Researcher: A tyrosine sits among leucines and isoleucines on a helical stretch of the target, poly(A) polymerase from Lachnospiraceae. How does this antibody Fv meet it?

Target: MKLKKNINVQAFLETVKKCDGNVYFKTIEGDQLNLKSLLSQYILVSIIENRELIRNGIIEYSMEADAPMLAQFLE

Starting Fv: VH: QVQLQQSGPRLVRPSQTLSLTCAISGDSISSDNVIWSWIRQSPSRGLEWLGRTHAKFPGANDYAVSVKSRITVNPDTSRNQFTLQLNSVTPEDTALYYCARLYFEDTFGGSAYYDYWGQGTLVTVSS VL: QSALTQPASVSGSPGQSITISCTGTSSDVRYIEHINWYQQHPDKAPKVLLYEVSKRASGVSSRFSGSKSGNTASLTISGLQAEDQADYHCSSIPLLLPDVFGGGTKLTVL

Predicted starting complex, target first:
């Protein structure tokens, strides 16, 4: 699933902190960021204005119970 | 042990490009839990963060608003180094330039701080 | 002007305690939430003293302590010694905001 355009990044990362499982951002090159880590959050914030990286990346989560909270940010 | 070794010219003329290199030993530029930054220091502005790069995500570079239109920071994984290019310099860019490693503690809620710094390069922009 | 404000200078006598402040210039407390402190002796690169407001880096004396209240972080040096004479910089790397340093404080030990 992909991030919606123009999301509230602060609200998204706060929601990720509330998730029980891991939440990953994956690039088309196969790199992944576990958004539970502070470093990965800094990298994600740095790329948020890069429409090509964000548009082509996907969000994955390890626990289906987290899906309802994340749905508002995903398309 | 980690060491950051800087190199580059000390005198640059106005309107030219300032180019500096930071060579890393005792660590890999591609290490997990680190980001690489350029920071400069002048008497009038103190320490001023300029930009940072992560070797695995070069499209994720971030730059200070004050220099964003003129700066590029590039990782070079084959040489284990990263560079600063600052275009169209003026005398206001005269400063002591540092490279530094931003370390992220691998713990939940984590912390980040600059744990290793280069020796500094005093760059003068003058005719 | 930086998002973090420090006094330009502070002085103290050997054995005294002194405090250096670091205040956000806006009401946005995210700049103060995760303050680091660096010590810089003349002609040397900065060296981290404290991170995450109050955690001491490896090898840093317990004479150095940190705290925050409201929109102000503080570095306290107790038992002041001649070797403490240096510049002190606060910094913040807030998520969603740019990296920032305070203007620096010159500590003189008289």
């Amino acid at each position: 699933m992909k991030l919606k355009k123009n999301i509230n990044v602060q609200a998204f990362l706060e929601t990720v902190k509330k998730c029980d499982g891991n939440v990953y951002f994956k690039t088309i090159e196969g790199d992944q960021l576990n958004l539970k880590s502070l470093l990965s959050q800094y990298i994600l914030v740095s790329i948020i204005e890069n429409r090509e990286l964000i548009r082509n990346g996907i969000i994955e989560y390890s626990m289906e119970a987290d899906a309802p909270m994340l749905a508002q940010f995903l398309e | 042990q980690v060491q950051l070794q800087q190199s580059g010219p000390r005198l640059v003329r106005p309107s030219q490009t300032l180019s500096l290199t930071c060579a890393i030993s005792g660590d890999s530029i591609s290490s997990d839990n680190v980001i690489w930054s350029w920071i400069r220091q002048s008497p009038s502005r103190g320490l001023e963060w300029l930009g940072r790069t992560h070797a695995k995500f070069p499209g994720a570079n971030d730059y200070a608003v004050s220099v964003k239109s003129r700066i590029t920071v590039n990782p070079d994984t084959s040489r284990n180094q990263f560079t600063l290019q600052l275009n169209s310099v003026t005398p206001e860019d005269t400063a002591l330039y540092y490279c530094a490693r931003l370390y992220f503690e691998d713990t939940f809620g984590g912390s980040a701080y600059y744990d290793y710094w280069g020796q500094g390069t005093l760059v003068t922009v003058s005719s | 002007q930086s998002a973090l404000t420090q006094p330009a200078s502070v002085s103290g006598s050997p054995g005294q305690s002194i405090t250096i402040s670091c205040t956000g210039t806006s009401s946005d407390v995210r700049y103060i939430e995760h303050i680091n402190w660096y010590q810089q002796h003349p002609d040397k690169a900065p060296k981290v003293l404290l991170y995450e407001v109050s955690k001491r880096a490896s090898g840093v004396s317990s004479r150095f302590s940190g705290s925050k209240s409201g929109n102000t972080a503080s570095l306290t040096i107790s038992g002041l010694q001649a070797e403490d004479q240096a510049d002190y910089h606060c910094s913040s790397i807030p998520l969603l905001l740019p990296d920032v340093f305070g203007g620096g404080t010159k500590l003189t030990v008289l």

Modeller: That is target Y42, numbering sequentially along each chain, antibody included. Light I93 and L95 rest against it and hydrogen-bond to it through their backbones, while heavy F104 covers it along with target L38 and L39. All structures and binding outcomes here are computational estimates, with nothing measured. Each mutant is compared with the incumbent, the best design so far.

Researcher: Heavy N61, in CDR-H2, grazes target S46. What does N61S do?

Modeller: It is predicted to be neutral, so the starting design stays. The serine makes no lasting contact, and heavy R52 now meets target Y42. The asparagine probably contributes little.

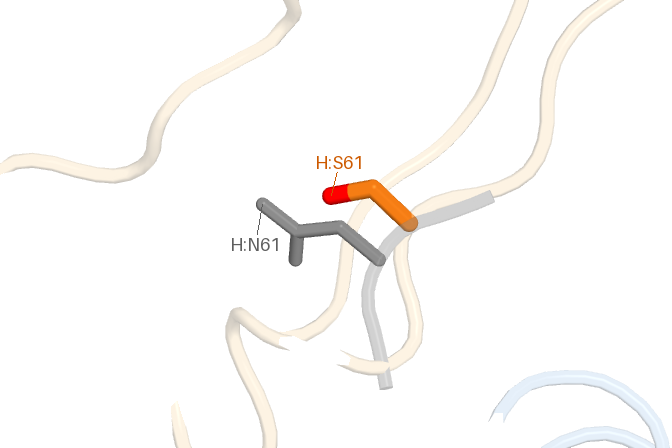
Heavy N61S is shown with the old side chain gray and the new one orange, with no target residue, blue in other close-ups, near enough to draw. The close-ups each come from a single predicted structure, whose polar contacts are dashed; the text counts only contacts that most of the models share.

Researcher: Light L96, in CDR-L3, lies against target V9, Q10 and V45. What about L96D?

Modeller: That is predicted to be damaging. Aspartate only brushes target Q10 and V45, and light L95 loses its hydrogen bond to target Y42. A short, charged side chain likely suits the valines poorly, since they offer nothing to replace the water around it.

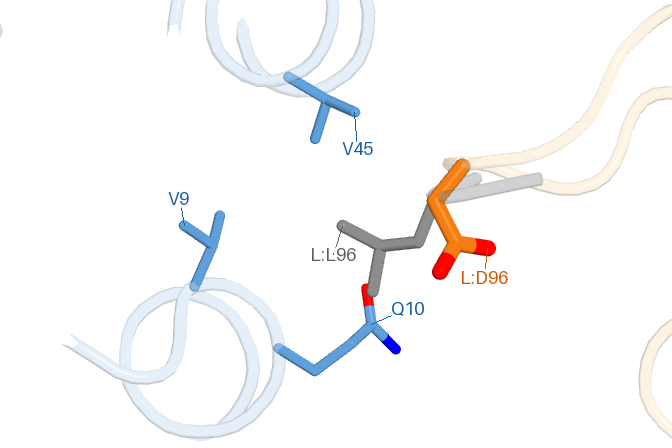
Light L96D is shown with target V9, Q10 and V45.

Researcher: Nearby, light P94 just skims target Y42. How does P94A fare?

Modeller: The modelled interface deteriorates. Alanine has no persistent contact, and the Fv repositions. Heavy I35 trades target L39 for Y42, heavy H54 leaves target I43, and heavy F57 leaves target D31, though heavy D106 gains hydrogen bonds to target S37 and L38. Proline restricts the backbone, so it may hold CDR-L3 in shape.

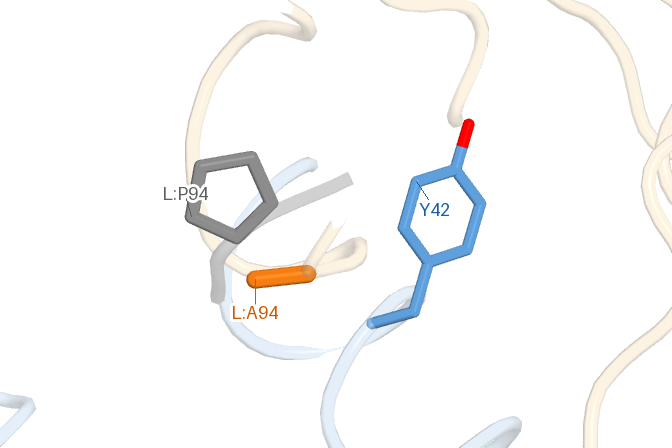
Light P94A is shown with target Y42.

Researcher: Heavy H54, in CDR-H2, touches target I43. What happens with H54L?

Modeller: It is a predicted loss. The mutant cannot be placed reliably on the target, so there are no contacts to explain why.

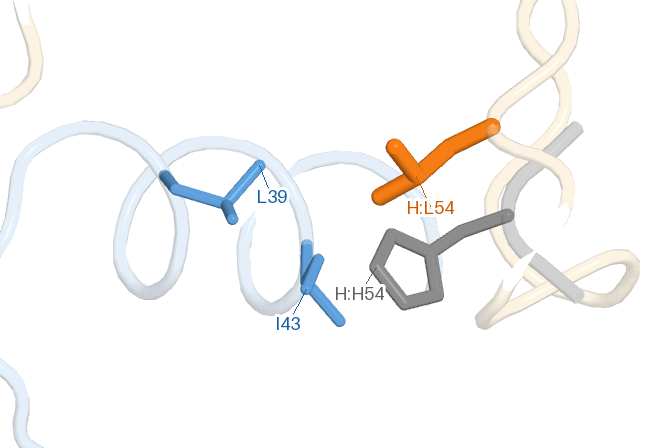
Heavy H54L is shown with target L39 and I43.

Researcher: Take heavy F57Y, heavy G110L and light I93Y together. Heavy F57 contacts target D31, L33 and I43, heavy G110 grazes target L38, and light I93 holds target Y42.

Modeller: The combination is predicted to be harmful. Heavy Y57 keeps the same partners, and heavy L110 still only grazes target L38. Light Y93 retains the backbone bond to target Y42 but loses the packing, and light L95 loses its own bond there. Disturbing CDR-L3 may outweigh new contacts from heavy R52, H54 and A60, but no single mutation can be blamed.

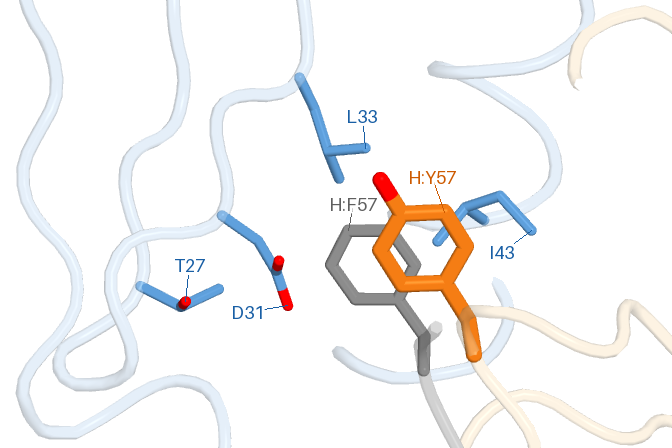
Heavy F57Y is shown with target T27, D31, L33 and I43.

Researcher: Back at light L96, against target V9, Q10 and V45, what does L96T give?

Modeller: A large predicted loss, with no dependable placement of the Fv. Threonine is short, polar and branched near the backbone, so it may lack leucine's reach or strain the loop, but that is conjecture.

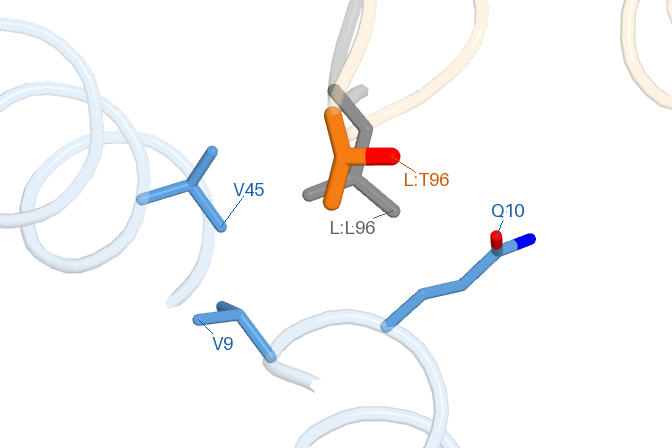
Light L96T is shown with target V9, Q10 and V45.

Researcher: Heavy A112, in CDR-H3, makes glancing contact with target L38. And A112P?

Modeller: It is predicted to be advantageous, and this mutant becomes the incumbent. Proline settles against target Y42, while light I93 gives up its packing there but keeps its hydrogen bond. Heavy H54 adds target L39. Proline rings sit well against aromatic rings, and this one may also steady the loop.

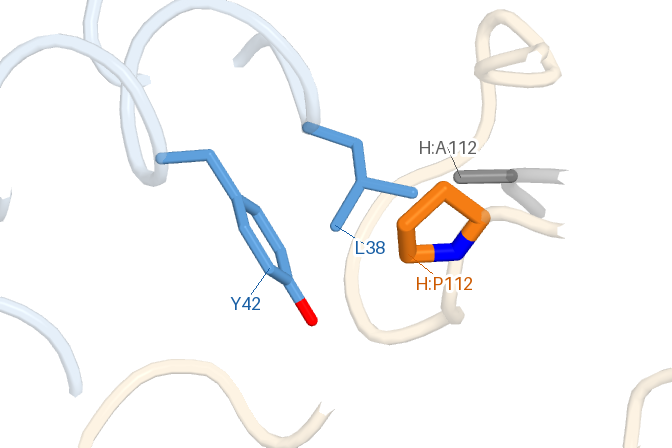
Heavy A112P is shown with target L38 and Y42.

Researcher: Heavy F57 spans target D31 and L33 on a strand and I43 on a helix. What about F57M?

Modeller: It is predicted to be tolerated, and the incumbent stays. Methionine keeps those contacts and reaches target T27, suggesting that nonpolar bulk can serve here without a ring.

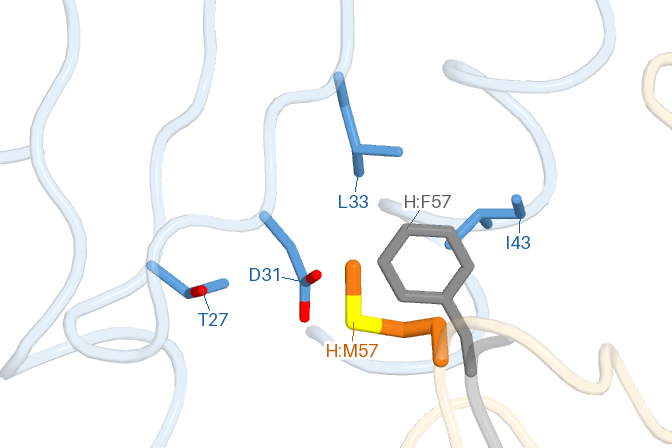
Heavy F57M is shown with target T27, D31, L33 and I43.

Researcher: And light L96M, replacing the leucine on target V9, Q10 and V45?

Modeller: It is predicted to be harmless, but is not carried forward. Methionine lets go of target Q10 and keeps the valines. Unlike aspartate or threonine, it is long and nonpolar, which is probably what this patch needs.

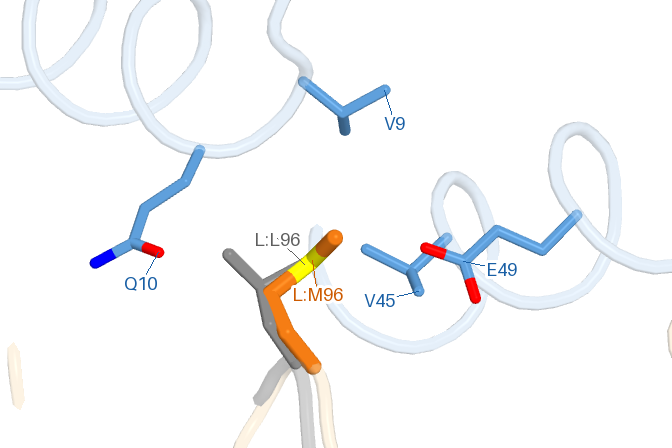
Light L96M is shown with target V9, Q10, V45 and E49.

Researcher: Heavy G59, in CDR-H2, brushes target N50 and L53. What does G59F do?

Modeller: The modelled interface improves, and the mutation joins heavy A112P in the incumbent. The ring lies against target D31, I47 and L53, likely covering nonpolar surface that glycine leaves open. Heavy A60 takes over from heavy H54 on target I43.

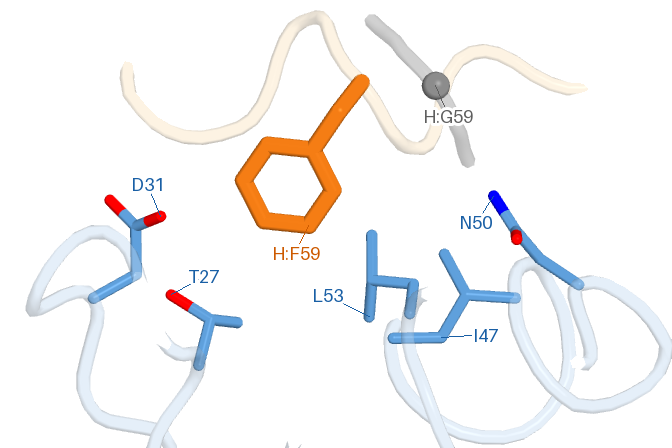
Heavy G59F is shown with target T27, D31, I47, N50 and L53.

Researcher: What about heavy H54F, heavy F57M and light L96M together? Heavy H54 now touches target L39, heavy F57 target L33 and I43, and light L96 target V9, Q10 and V45.

Modeller: The set is predicted to be neutral, so the incumbent stands. Heavy F54 meets target L39 and I43, heavy M57 meets target D31 and L33, and light M96 keeps leucine's partners. Heavy A60 leaves target I43. Given heavy H54L, that position may prefer a flat ring, though the surrounding mutations differ.

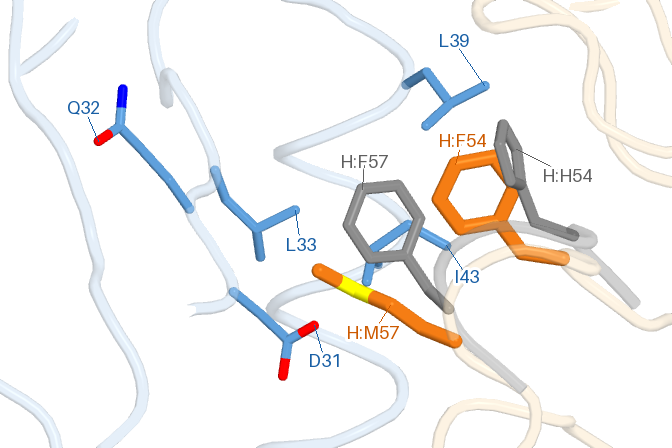
Heavy F57M and H54F are shown with target D31, Q32, L33, L39 and I43.

Researcher: And heavy F57M alone in this incumbent, where phenylalanine rests on target L33 and I43?

Modeller: It is again predicted to be tolerated, without being adopted. Methionine holds the same residues, which probably explains why little changes.

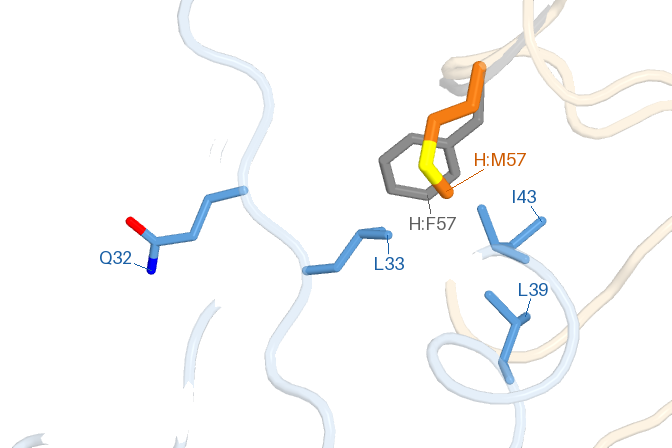
Heavy F57M is shown with target Q32, L33, L39 and I43.

Researcher: Light I93 now holds target Y42 only through its backbone. How does I93T fare?

Modeller: It is predicted to be strongly deleterious. The hydrogen bond disappears and the Fv sits differently. Heavy I35 moves from target L39 to Y42, heavy F57 loses target L33, and heavy F59 loses target D31, despite new CDR-H3 contacts with target S37 and L38. Both isoleucine and tyrosine keep that bond, so a larger side chain may help position the backbone.

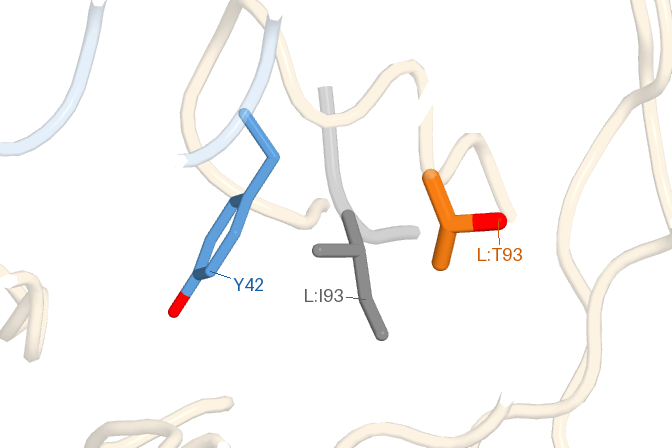
Light I93T is shown with target Y42.

Researcher: Heavy G109, in CDR-H3, skims target K17. What comes of G109Q?

Modeller: The modelled interface is about as good as before, and glycine stays. Glutamine only brushes target L38, so it probably remains peripheral. A new hydrogen bond from heavy D62 to target S46 brings no evident advantage.

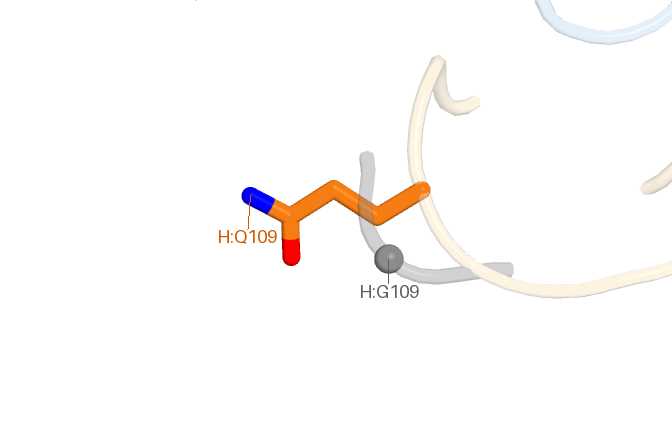
Heavy G109Q is shown with no target residue near enough to draw.

Researcher: Heavy N33, in CDR-H1, lightly touches target L39. And N33D?

Modeller: It is predicted to be harmless, leaving the incumbent unchanged. Aspartate makes the same faint contact, and its charge presumably stays exposed to water.

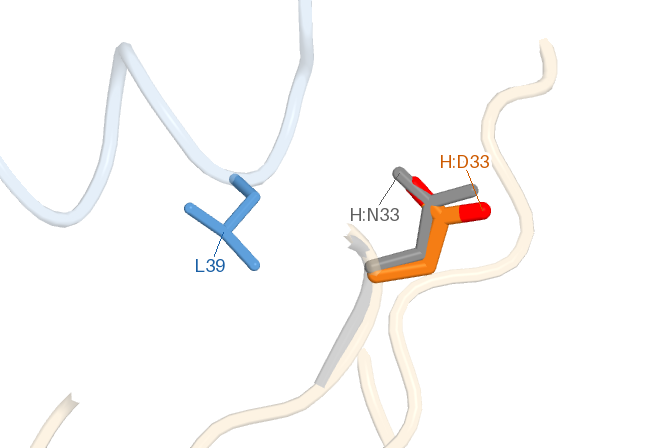
Heavy N33D is shown with target L39.

Researcher: Light P94 still grazes target Y42. What does P94S do?

Modeller: The modelled interface deteriorates sharply. Serine merely brushes target L38, and the Fv moves. Heavy I35 again swaps target L39 for Y42, and heavy F57 and F59 lose their strand contacts, although other contacts form. With alanine and serine both displacing the Fv, proline's likely job is shaping the loop.

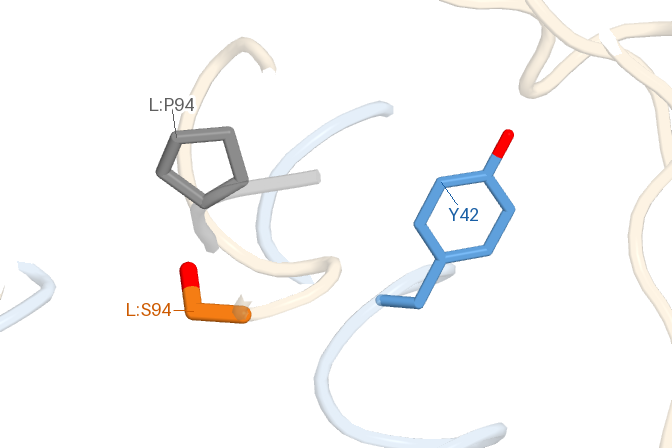
Light P94S is shown with target Y42.

Researcher: Consider heavy F57Y, heavy S111G and light D99E. Heavy F57 lies on target L33 and I43, heavy S111 skims target L38 and Y42, and light D99 has no consistent partner on the target.

Modeller: Together they give a predicted gain, and all enter the incumbent. Heavy Y57 keeps the same contacts, heavy G111 grazes target L38, and light E99 remains unengaged. The unmutated heavy F108, however, now rests on target S37 and L38. Glycine's flexibility might let CDR-H3 bring that ring into place, but no mutant isolates its effect.

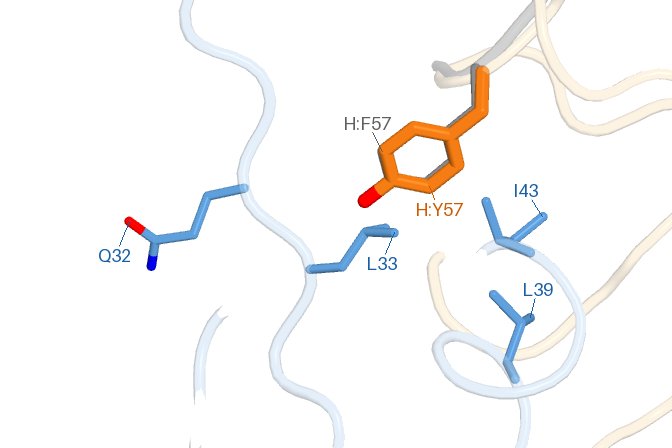
Heavy F57Y is shown with target Q32, L33, L39 and I43.

Researcher: Heavy T107, in CDR-H3, brushes target L38. What about T107D?

Modeller: It is predicted to be neutral and is not kept. A hydrogen bond forms between its backbone and that of target L38, perhaps only repaying the bonds to water that it replaces.

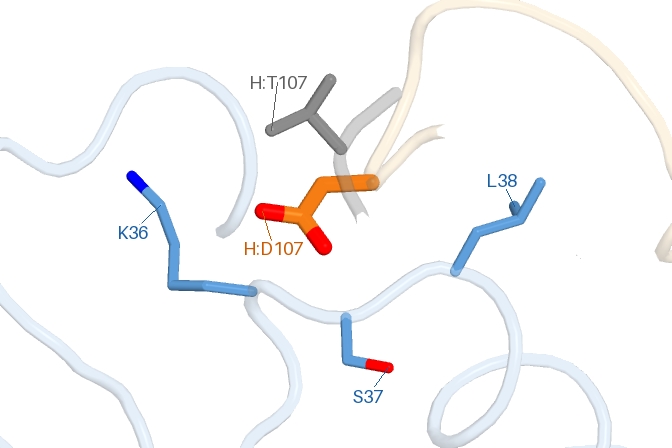
Heavy T107D is shown with target K36, S37 and L38.

Researcher: Which design comes out best overall?

Modeller: The one carrying heavy F57Y, G59F, S111G and A112P with light D99E. It shows a large predicted gain over the start, and its interface is modelled with confidence.

Final Fv: VH: QVQLQQSGPRLVRPSQTLSLTCAISGDSISSDNVIWSWIRQSPSRGLEWLGRTHAKYPFANDYAVSVKSRITVNPDTSRNQFTLQLNSVTPEDTALYYCARLYFEDTFGGGPYYDYWGQGTLVTVSS VL: QSALTQPASVSGSPGQSITISCTGTSSDVRYIEHINWYQQHPDKAPKVLLYEVSKRASGVSSRFSGSKSGNTASLTISGLQAEDQADYHCSSIPLLLPEVFGGGTKLTVL

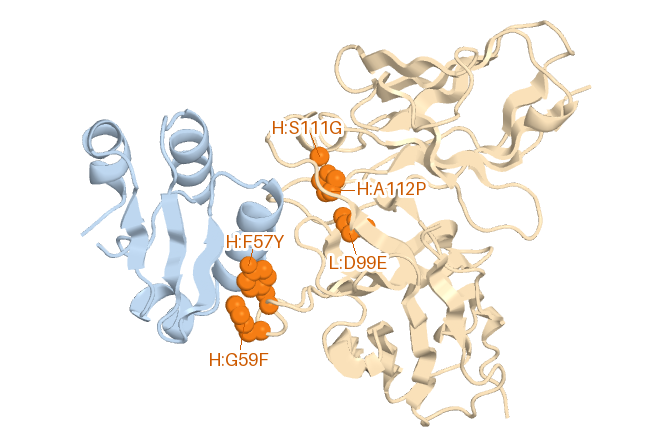
The whole final complex is shown with the target pale blue, the binder pale orange and the side chains that differ from the start as orange spheres.

Researcher: So what does this target want from a binder?

Modeller: The predictions favor enclosing target Y42, with heavy F104, heavy P112 and light L95 against it and hydrogen bonds from the backbones of light I93 and L95. Beside it, they favor a long nonpolar side chain at light 96, leucine or methionine, on target V45, while light R30 hydrogen-bonds to target Q10.

The heavy chain covers the remaining hydrophobic surface. Heavy I35 and H54 meet target L39, heavy A60 meets target I43, and heavy F108 lies over target L38 and its neighbours. Phenylalanine is favored over glycine at heavy 59, where it reaches target I47 and L53, while heavy 57 accepts phenylalanine, methionine or, in combination, tyrosine against target L33.

The predictions argue against short polar or charged residues at light 96, threonine at light 93, leucine at heavy 54, and replacing light P94, which seems to matter far more than its faint contact suggests. Polar swaps at the rim, at heavy 33, 61, 107 and 109, are expected to change little.